# Reshaping a minibinder for mannose-6-phosphate isomerase

The target is a Parcubacteria group protein containing a mannose-6-phosphate isomerase type II C-terminal domain, and the binder is a helical, 94-residue minibinder. None of these designs has been made or assayed, so all structures and outcomes are computed predictions.

Target sequence: MEHEIKKETRPWGEFVQYVFNEKCTVKIITVKKGEELSLQSHENRDELWVAIDNDLKVELDGREIFPKREDIVFIPRKSKHRLSAPNKKGRILEVSFGDFDEKDEIRYEDKYGRK

Starting binder: SEEKEEKEAGRIFPRALVKFAEAILGGKNKKGLENLAQLSNLARAAAKFKEKDLTLKVIDLIDKRLDSVKDEKNGKDVVEKSRKILDEARKKLQ

Structure prediction before any mutation:
């Protein structure tokens, strides 16, 4: 099956999915100024985050990381993590290793009330 | 707007993958064999983007490591699997 680029919107911004479940999933996630994704973990995948823009904030297992453009943050499976854009709109490249499954996601905090 | 986002991914992903591959393959960790198949999958994914030279660089880094571990008993299956994935990636870059 040929890969089809998908764009999906969320209250915090949007993502564009470029690769889906070809042993990895590749997305660019855009977060609106002042917004944040859910604080979450996942059991069965690791993630590599590459900052596209400066001024992103990454929470990882209680630490705060402020990556510069093209910095890499590795998100091990089971680690609690959250992406936010406190000062301006920002984008991250997300690579997930393995099959992406939203049912594998555990959300601990969600500013927008989604579960 | 989708064209701009795809162009951005096409520049950043292969560059980031080179950095990631160098970090993983430069490590002294025995789990390097496990990482070779994962890196091969990422190279195949990156082959769908426009920065072909960077993707070829990642493929060459992986191939070089596969050569160094091909005679290890635990490495033969990983090498075979990874080579099939890299062959797919090279065909995509043609």
């Amino acid at each position: 099956m040929e890969h089809e680029i998908k764009k999906e919107t969320r209250p915090w911004g949007e993502f564009v999915q470029y690769v889906f479940n070809e042993k990895c999933t590749v997305k660019i996630i855009t977060v609106k100024k002042g917004e944040e994704l859910s604080l979450q973990s996942h059991e069965n995948r690791d993630e590599l985050w590459v900052a596209i823009d400066n001024d992103l904030k990454v929470e990882l297992d209680g630490r705060e990381i402020f990556p510069k453009r093209e910095d890499i943050v590795f998100i091990p499976r089971k680690s609690k993590h959250r992406l936010s854009a406190p000062n301006k709109k920002g984008r991250i490249l997300e690579v997930s290793f393995g099959d992406f499954d939203e049912k594998d996601e555990i959300r601990y905090e969600d500013k927008y009330g989604r579960k | 707007s989708e064209e701009k986002e795809e162009k951005e991914a096409g520049r950043i992903f292969p560059r980031a993958l080179v950095k990631f591959a160098e970090a993983i393959l430069g490590g002294k960790n025995k789990k390097g064999l496990e990482n070779l198949a994962q890196l091969s999958n990422l190279a195949r994914a990156a082959a769908k983007f426009k920065e072909k030279d960077l993707t070829l660089k990642v493929i060459d880094l992986i191939d070089k490591r596969l050569d160094s571990v091909k005679d290890e008993k635990n490495g033969k299956d990983v090498v075979e699997k990874s080579r099939k994935i890299l062959d797919e990636a090279r065909k995509k870059l043609q």

The site consists mostly of β-strands. Target residues Y18, V26, I28, V50, L93, V95 and F97 form a hydrophobic surface, with charged residues such as the target's E22, E70 and R91 nearby. The binder's first two helices lie against it. Each trial modifies the best design so far, called the incumbent, and is compared with it.

## Trial 1: A9V

In the binder's first helix, A9 rests against target Y18 and I28. What does a larger, branched side chain do here?

Result: The variant is predicted to bind better and becomes the incumbent. V9 keeps both partners and reaches target L93, probably filling spare hydrophobic space. Elsewhere, binder F20 gains target F74, although binder E5 and E6 lose backbone hydrogen bonds to target Y18.

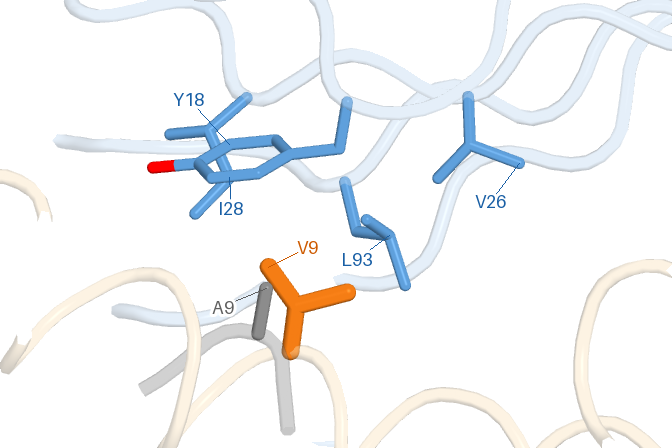
A9V, with the old side chain gray, the new one orange, and target Y18, V26, I28 and L93 blue. Here and below, any dashes link polar atoms that lie close in one sampled model; the text goes by what most predictions agree on, which may be fewer bonds.

## Trial 2: Q38R and A45T

In the second helix, binder Q38 lies against target F97, while binder A45 grazes target V19 and C24. How do arginine and threonine compare?

Result: The pair is predicted to bind far worse. R38 keeps target F97 and forms a salt bridge with target D46, but approaches the positive target R77. T45 sits more closely against target V19 and C24. Repulsion may contribute, but these contacts do not explain so large a loss.

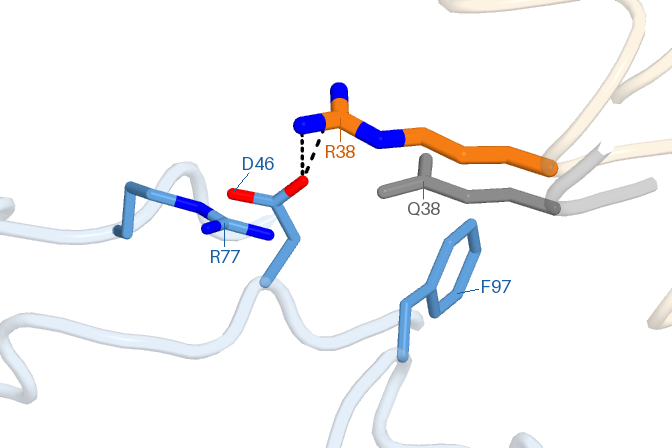
Q38R beside target D46, R77 and F97.

## Trial 3: Q38R and L42G

Binder Q38 and L42 both touch target F97, and the leucine also meets target C24. What happens when arginine comes with a glycine one turn away?

Result: The substitutions are predicted to stabilize the complex, and both carry forward. R38 again pairs with target D46, G42 only brushes the leucine's partners, and binder A45 settles against target C24. Removing bulk may let the helix sit closer, though neither change is tested alone.

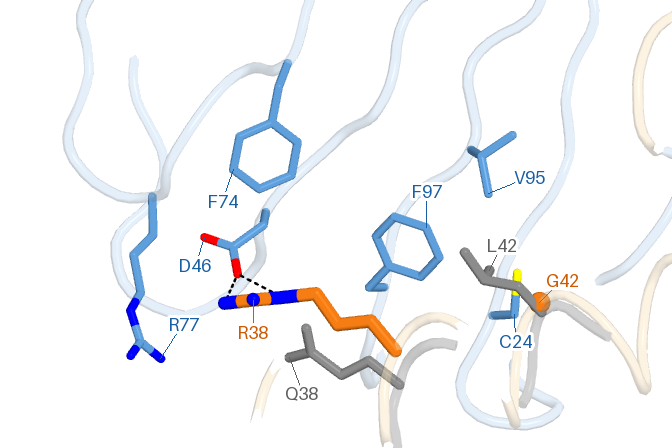
Q38R and L42G among target C24, D46, R77 and F97.

## Trial 4: R44N and A45T

Binder R44 hydrogen-bonds to the backbone of target E22, and binder A45 contacts target V19 and C24. How do two compact polar residues fare?

Result: This design is predicted to bind better and takes over as incumbent. N44 lies against target K23. T45 retains the alanine's contacts and hydrogen-bonds to the target backbone at E22 and C24, plausibly anchoring the helix to that loop. Since A45T also appears in trial 2, its value seems to depend on its neighbors.

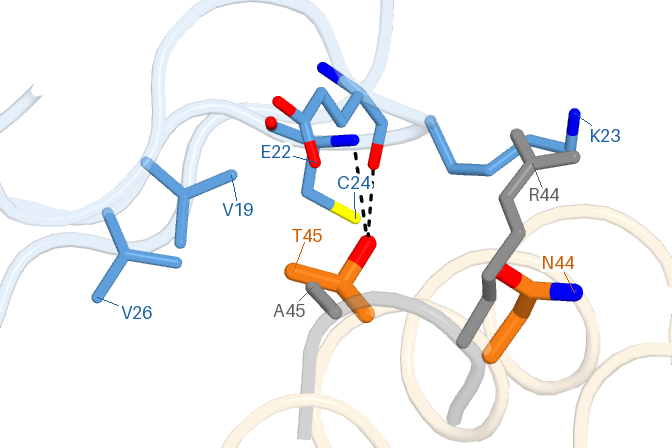
R44N and A45T with target V19, E22, K23 and C24.

## Trial 5: E6L and F13L

Binder E6 touches target Y18 near the similarly charged target E2, while binder F13 spans target V26, L93 and V95. Can leucine serve at both positions?

Result: The pair is predicted to destabilize the complex greatly. L6 contacts target M1 and Y18, but L13 keeps only target L93. Losing the ring's broad coverage probably outweighs any relief from charge repulsion.

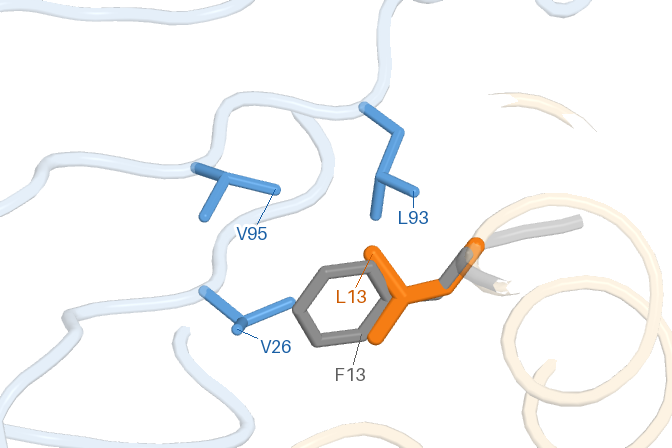
F13L facing target V26, L93 and V95.

## Trial 6: F13L and A16G

Binder F13 covers target V26, L93 and V95, and binder A16 meets target V50. What follows from shrinking both?

Result: The variant is predicted to bind much worse. It has no reliable modelled placement, so its contacts are unknown. Both substitutions remove hydrophobic surface, and glycine may also loosen the helix.

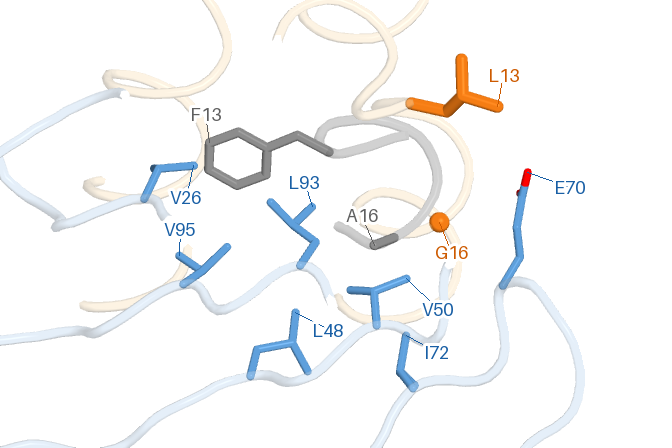
F13L and A16G overlaid on the incumbent's pose, near target V26, V50, L93 and V95.

## Trial 7: G32L

G32, in the binder's second helix, has no lasting contact with the target. Does adding a leucine side chain matter?

Result: The design is predicted to bind about as well, and the incumbent stays. L32 finds no steady partner either, which likely explains the indifference, although binder K19 loses its contact with target I72.

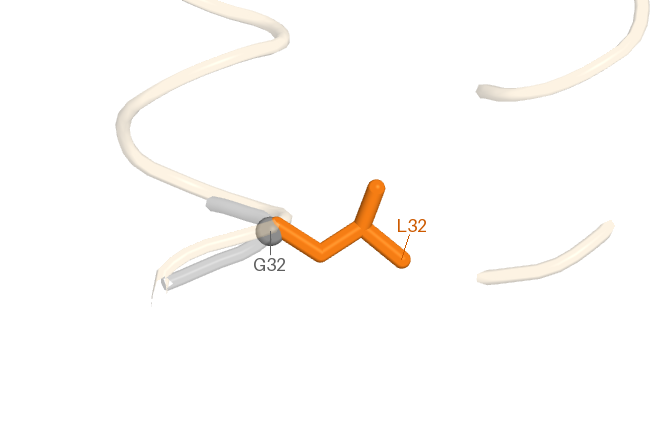
G32L, with no target residue near enough to draw.

## Trial 8: A16W

The methyl group of binder A16 sits against target V50. What does a tryptophan do in its place?

Result: The substitution is predicted to destabilize the complex severely. No trustworthy bound arrangement emerges. The likely reason is that the large ring lacks room between helix and sheet.

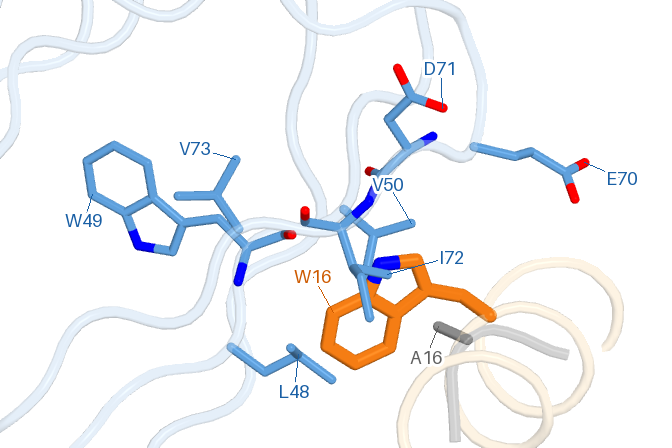
A16W overlaid on the incumbent's pose, near target L48, V50, E70 and I72.

## Trial 9: E6K and F13V

Binder E6 sits by target E2 and Y18, and binder F13 rests on target V26, L93 and V95. How does a charge reversal combine with a smaller hydrophobic residue?

Result: This variant is predicted to bind far worse, and its position on the target is uncertain. Lysine could in principle attract target E2, but valine probably cannot cover the ring's patch, echoing the F13L variants.

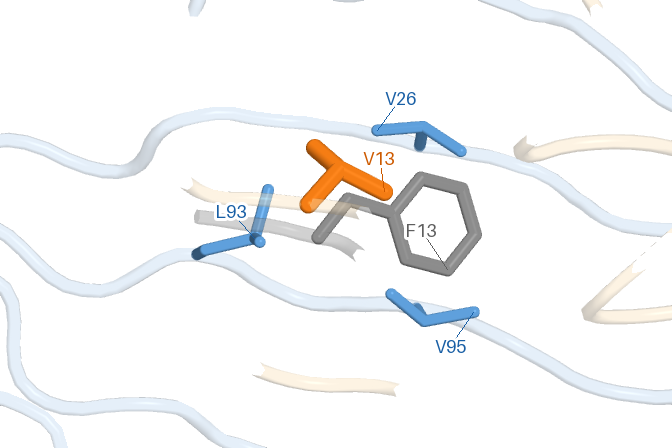
F13V overlaid on the incumbent's pose, with target V26, L93 and V95.

## Trial 10: E8D and N41V

Binder E8 forms a salt bridge with target R91, and binder N41 touches target K23. What comes of shortening the acid and replacing the amide with valine?

Result: Together they are predicted to destabilize the complex strongly. V41 adds target C24, but D8 has no steady partner, and binder E5 loses target Y18 and I28. Aspartate may be too short to hold this end of the first helix in place.

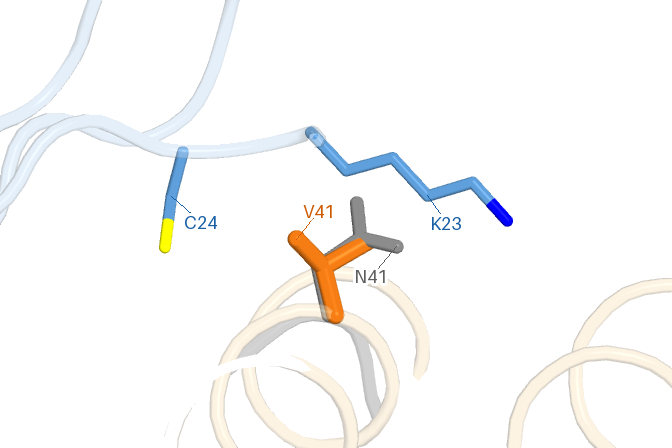
N41V next to target K23 and C24.

## Trial 11: E8N and F49Y

Binder E8 pairs with target R91, while binder F49 lies against target Y18 and V19. What if the first loses its charge and the second gains a hydroxyl?

Result: The design is predicted to bind much worse, with no dependable pose to inspect. Asparagine cannot form the salt bridge, and the hydroxyl may be costly to bury. Either could be responsible.

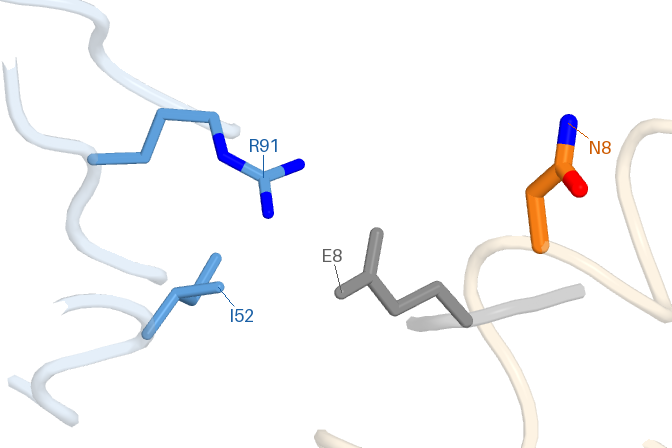
E8N overlaid on the incumbent's pose, near target I52 and R91.

## Trial 12: E6Q and G42Q

Binder E6 contacts target Y18 near target E2, and binder G42 skims target C24 and F97. Does glutamine suit these positions?

Result: The pair is predicted to destabilize the complex greatly, leaving its geometry unresolved. E6Q barely alters size, so crowding at position 42 is a plausible but unproven cause.

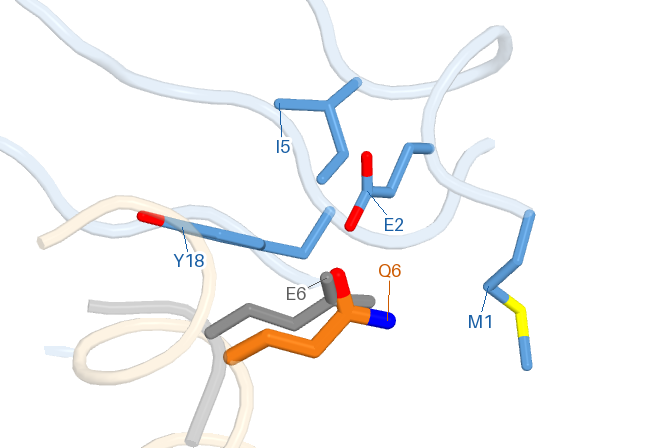
E6Q with target M1, E2, I5 and Y18.

## Trial 13: E5F and E6D

Binder E5 hydrogen-bonds to target Y18, leans on that ring and target I28, and forms a salt bridge with target R91. Binder E6 also touches the tyrosine. How do an aromatic ring and a shorter acid compare?

Result: The variant is predicted to bind far worse. F5 retains only packing against target Y18, and D6 scarcely reaches target I5 and Y18. Hydrophobic contact apparently does not replace the lost polar interactions.

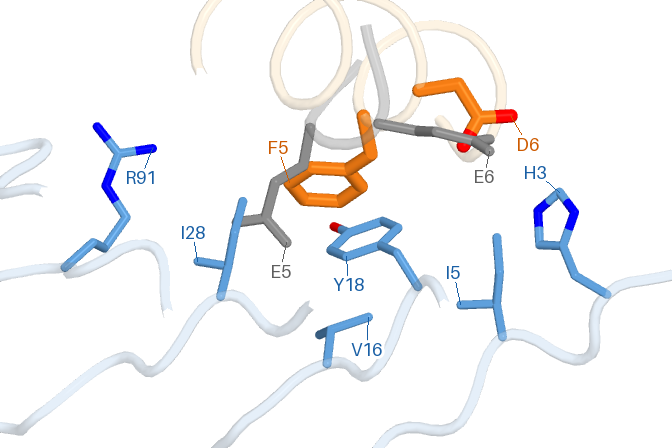
E5F and E6D among target I5, Y18, I28 and R91.

## Trial 14: A16G

Binder A16 contacts target V50. What does removing just its methyl group do?

Result: This change alone is predicted to destabilize the complex severely, and the binder cannot be placed reliably. Lost packing and a more flexible helix are both plausible causes. Alongside A16W, this suggests a narrow size preference.

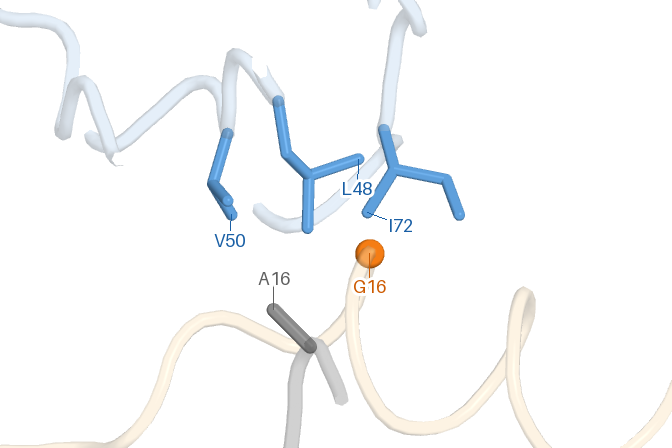
A16G overlaid on the incumbent's pose, with target L48, V50 and I72.

## Trial 15: N41L and G42L

Binder N41 meets target K23, while binder G42 has only glancing contact with target C24 and F97. How do adjacent leucines fare?

Result: The design is predicted to bind much worse. L41 keeps target K23 and L42 contacts target V95 and F97, but binder E5 and V9 both lose target Y18. Added bulk under the second helix may shift the first.

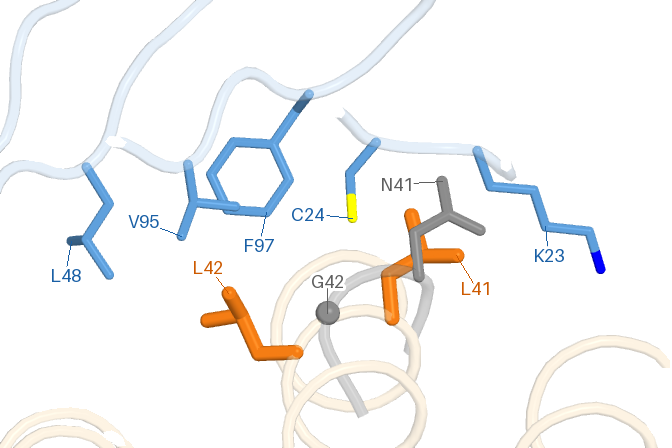
N41L and G42L beside target K23, C24, V95 and F97.

## Trial 16: E5I and F49L

Binder E5 engages target Y18, I28 and R91, and binder F49 covers target Y18 and V19. Can aliphatic side chains take these roles?

Result: The substitutions are predicted to destabilize the complex strongly. The new isoleucine only grazes target Y18 and I28, the leucine hardly reaches target V19, and binder E8 loses its salt bridge. Both helices appear to loosen around target Y18.

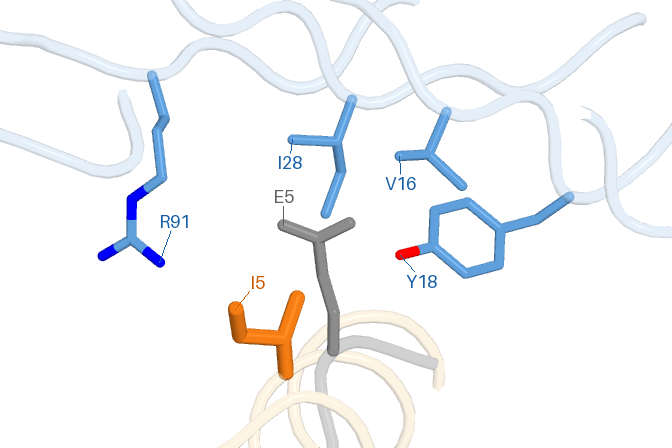
E5I near target V16, Y18, I28 and R91.

## The final design and what the target wants

The best design comes from trial 4. It carries A9V, Q38R, L42G, R44N and A45T and is predicted to bind far better than the start.

Final binder: SEEKEEKEVGRIFPRALVKFAEAILGGKNKKGLENLARLSNGANTAAKFKEKDLTLKVIDLIDKRLDSVKDEKNGKDVVEKSRKILDEARKKLQ

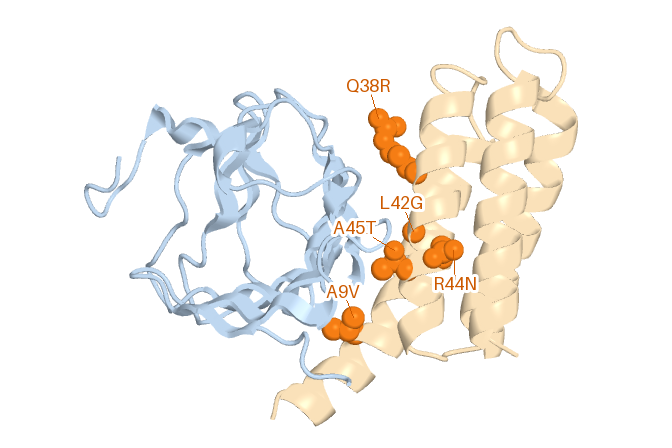
The final complex, with the target pale blue, the binder pale orange and the substituted side chains as orange spheres.

On the binder's first helix, the predictions favor a closely fitted hydrophobic face: valine at 9, phenylalanine at 13 and alanine at 16, supported by I12 and F20. Single substitutions back the choices at 9 and 16, whereas the case for F13 rests on paired changes. Glutamates at 5 and 8 supply the reach and charge to meet target R91.

On the second helix, the favored combination has arginine at 38 facing target D46, glycine at 42, asparagines at 41 and 44 beside target K23, threonine at 45 bonding to the target's loop backbone, and phenylalanine at 49 over target Y18 and V19. These preferences all come from paired substitutions and may depend on one another.

The predictions argue against shrinking binder F13, putting glycine or tryptophan at 16, giving up the glutamates at 5 and 8, or restoring bulk at 42. Extra hydrophobic contact seems to help only where the interface has room for it.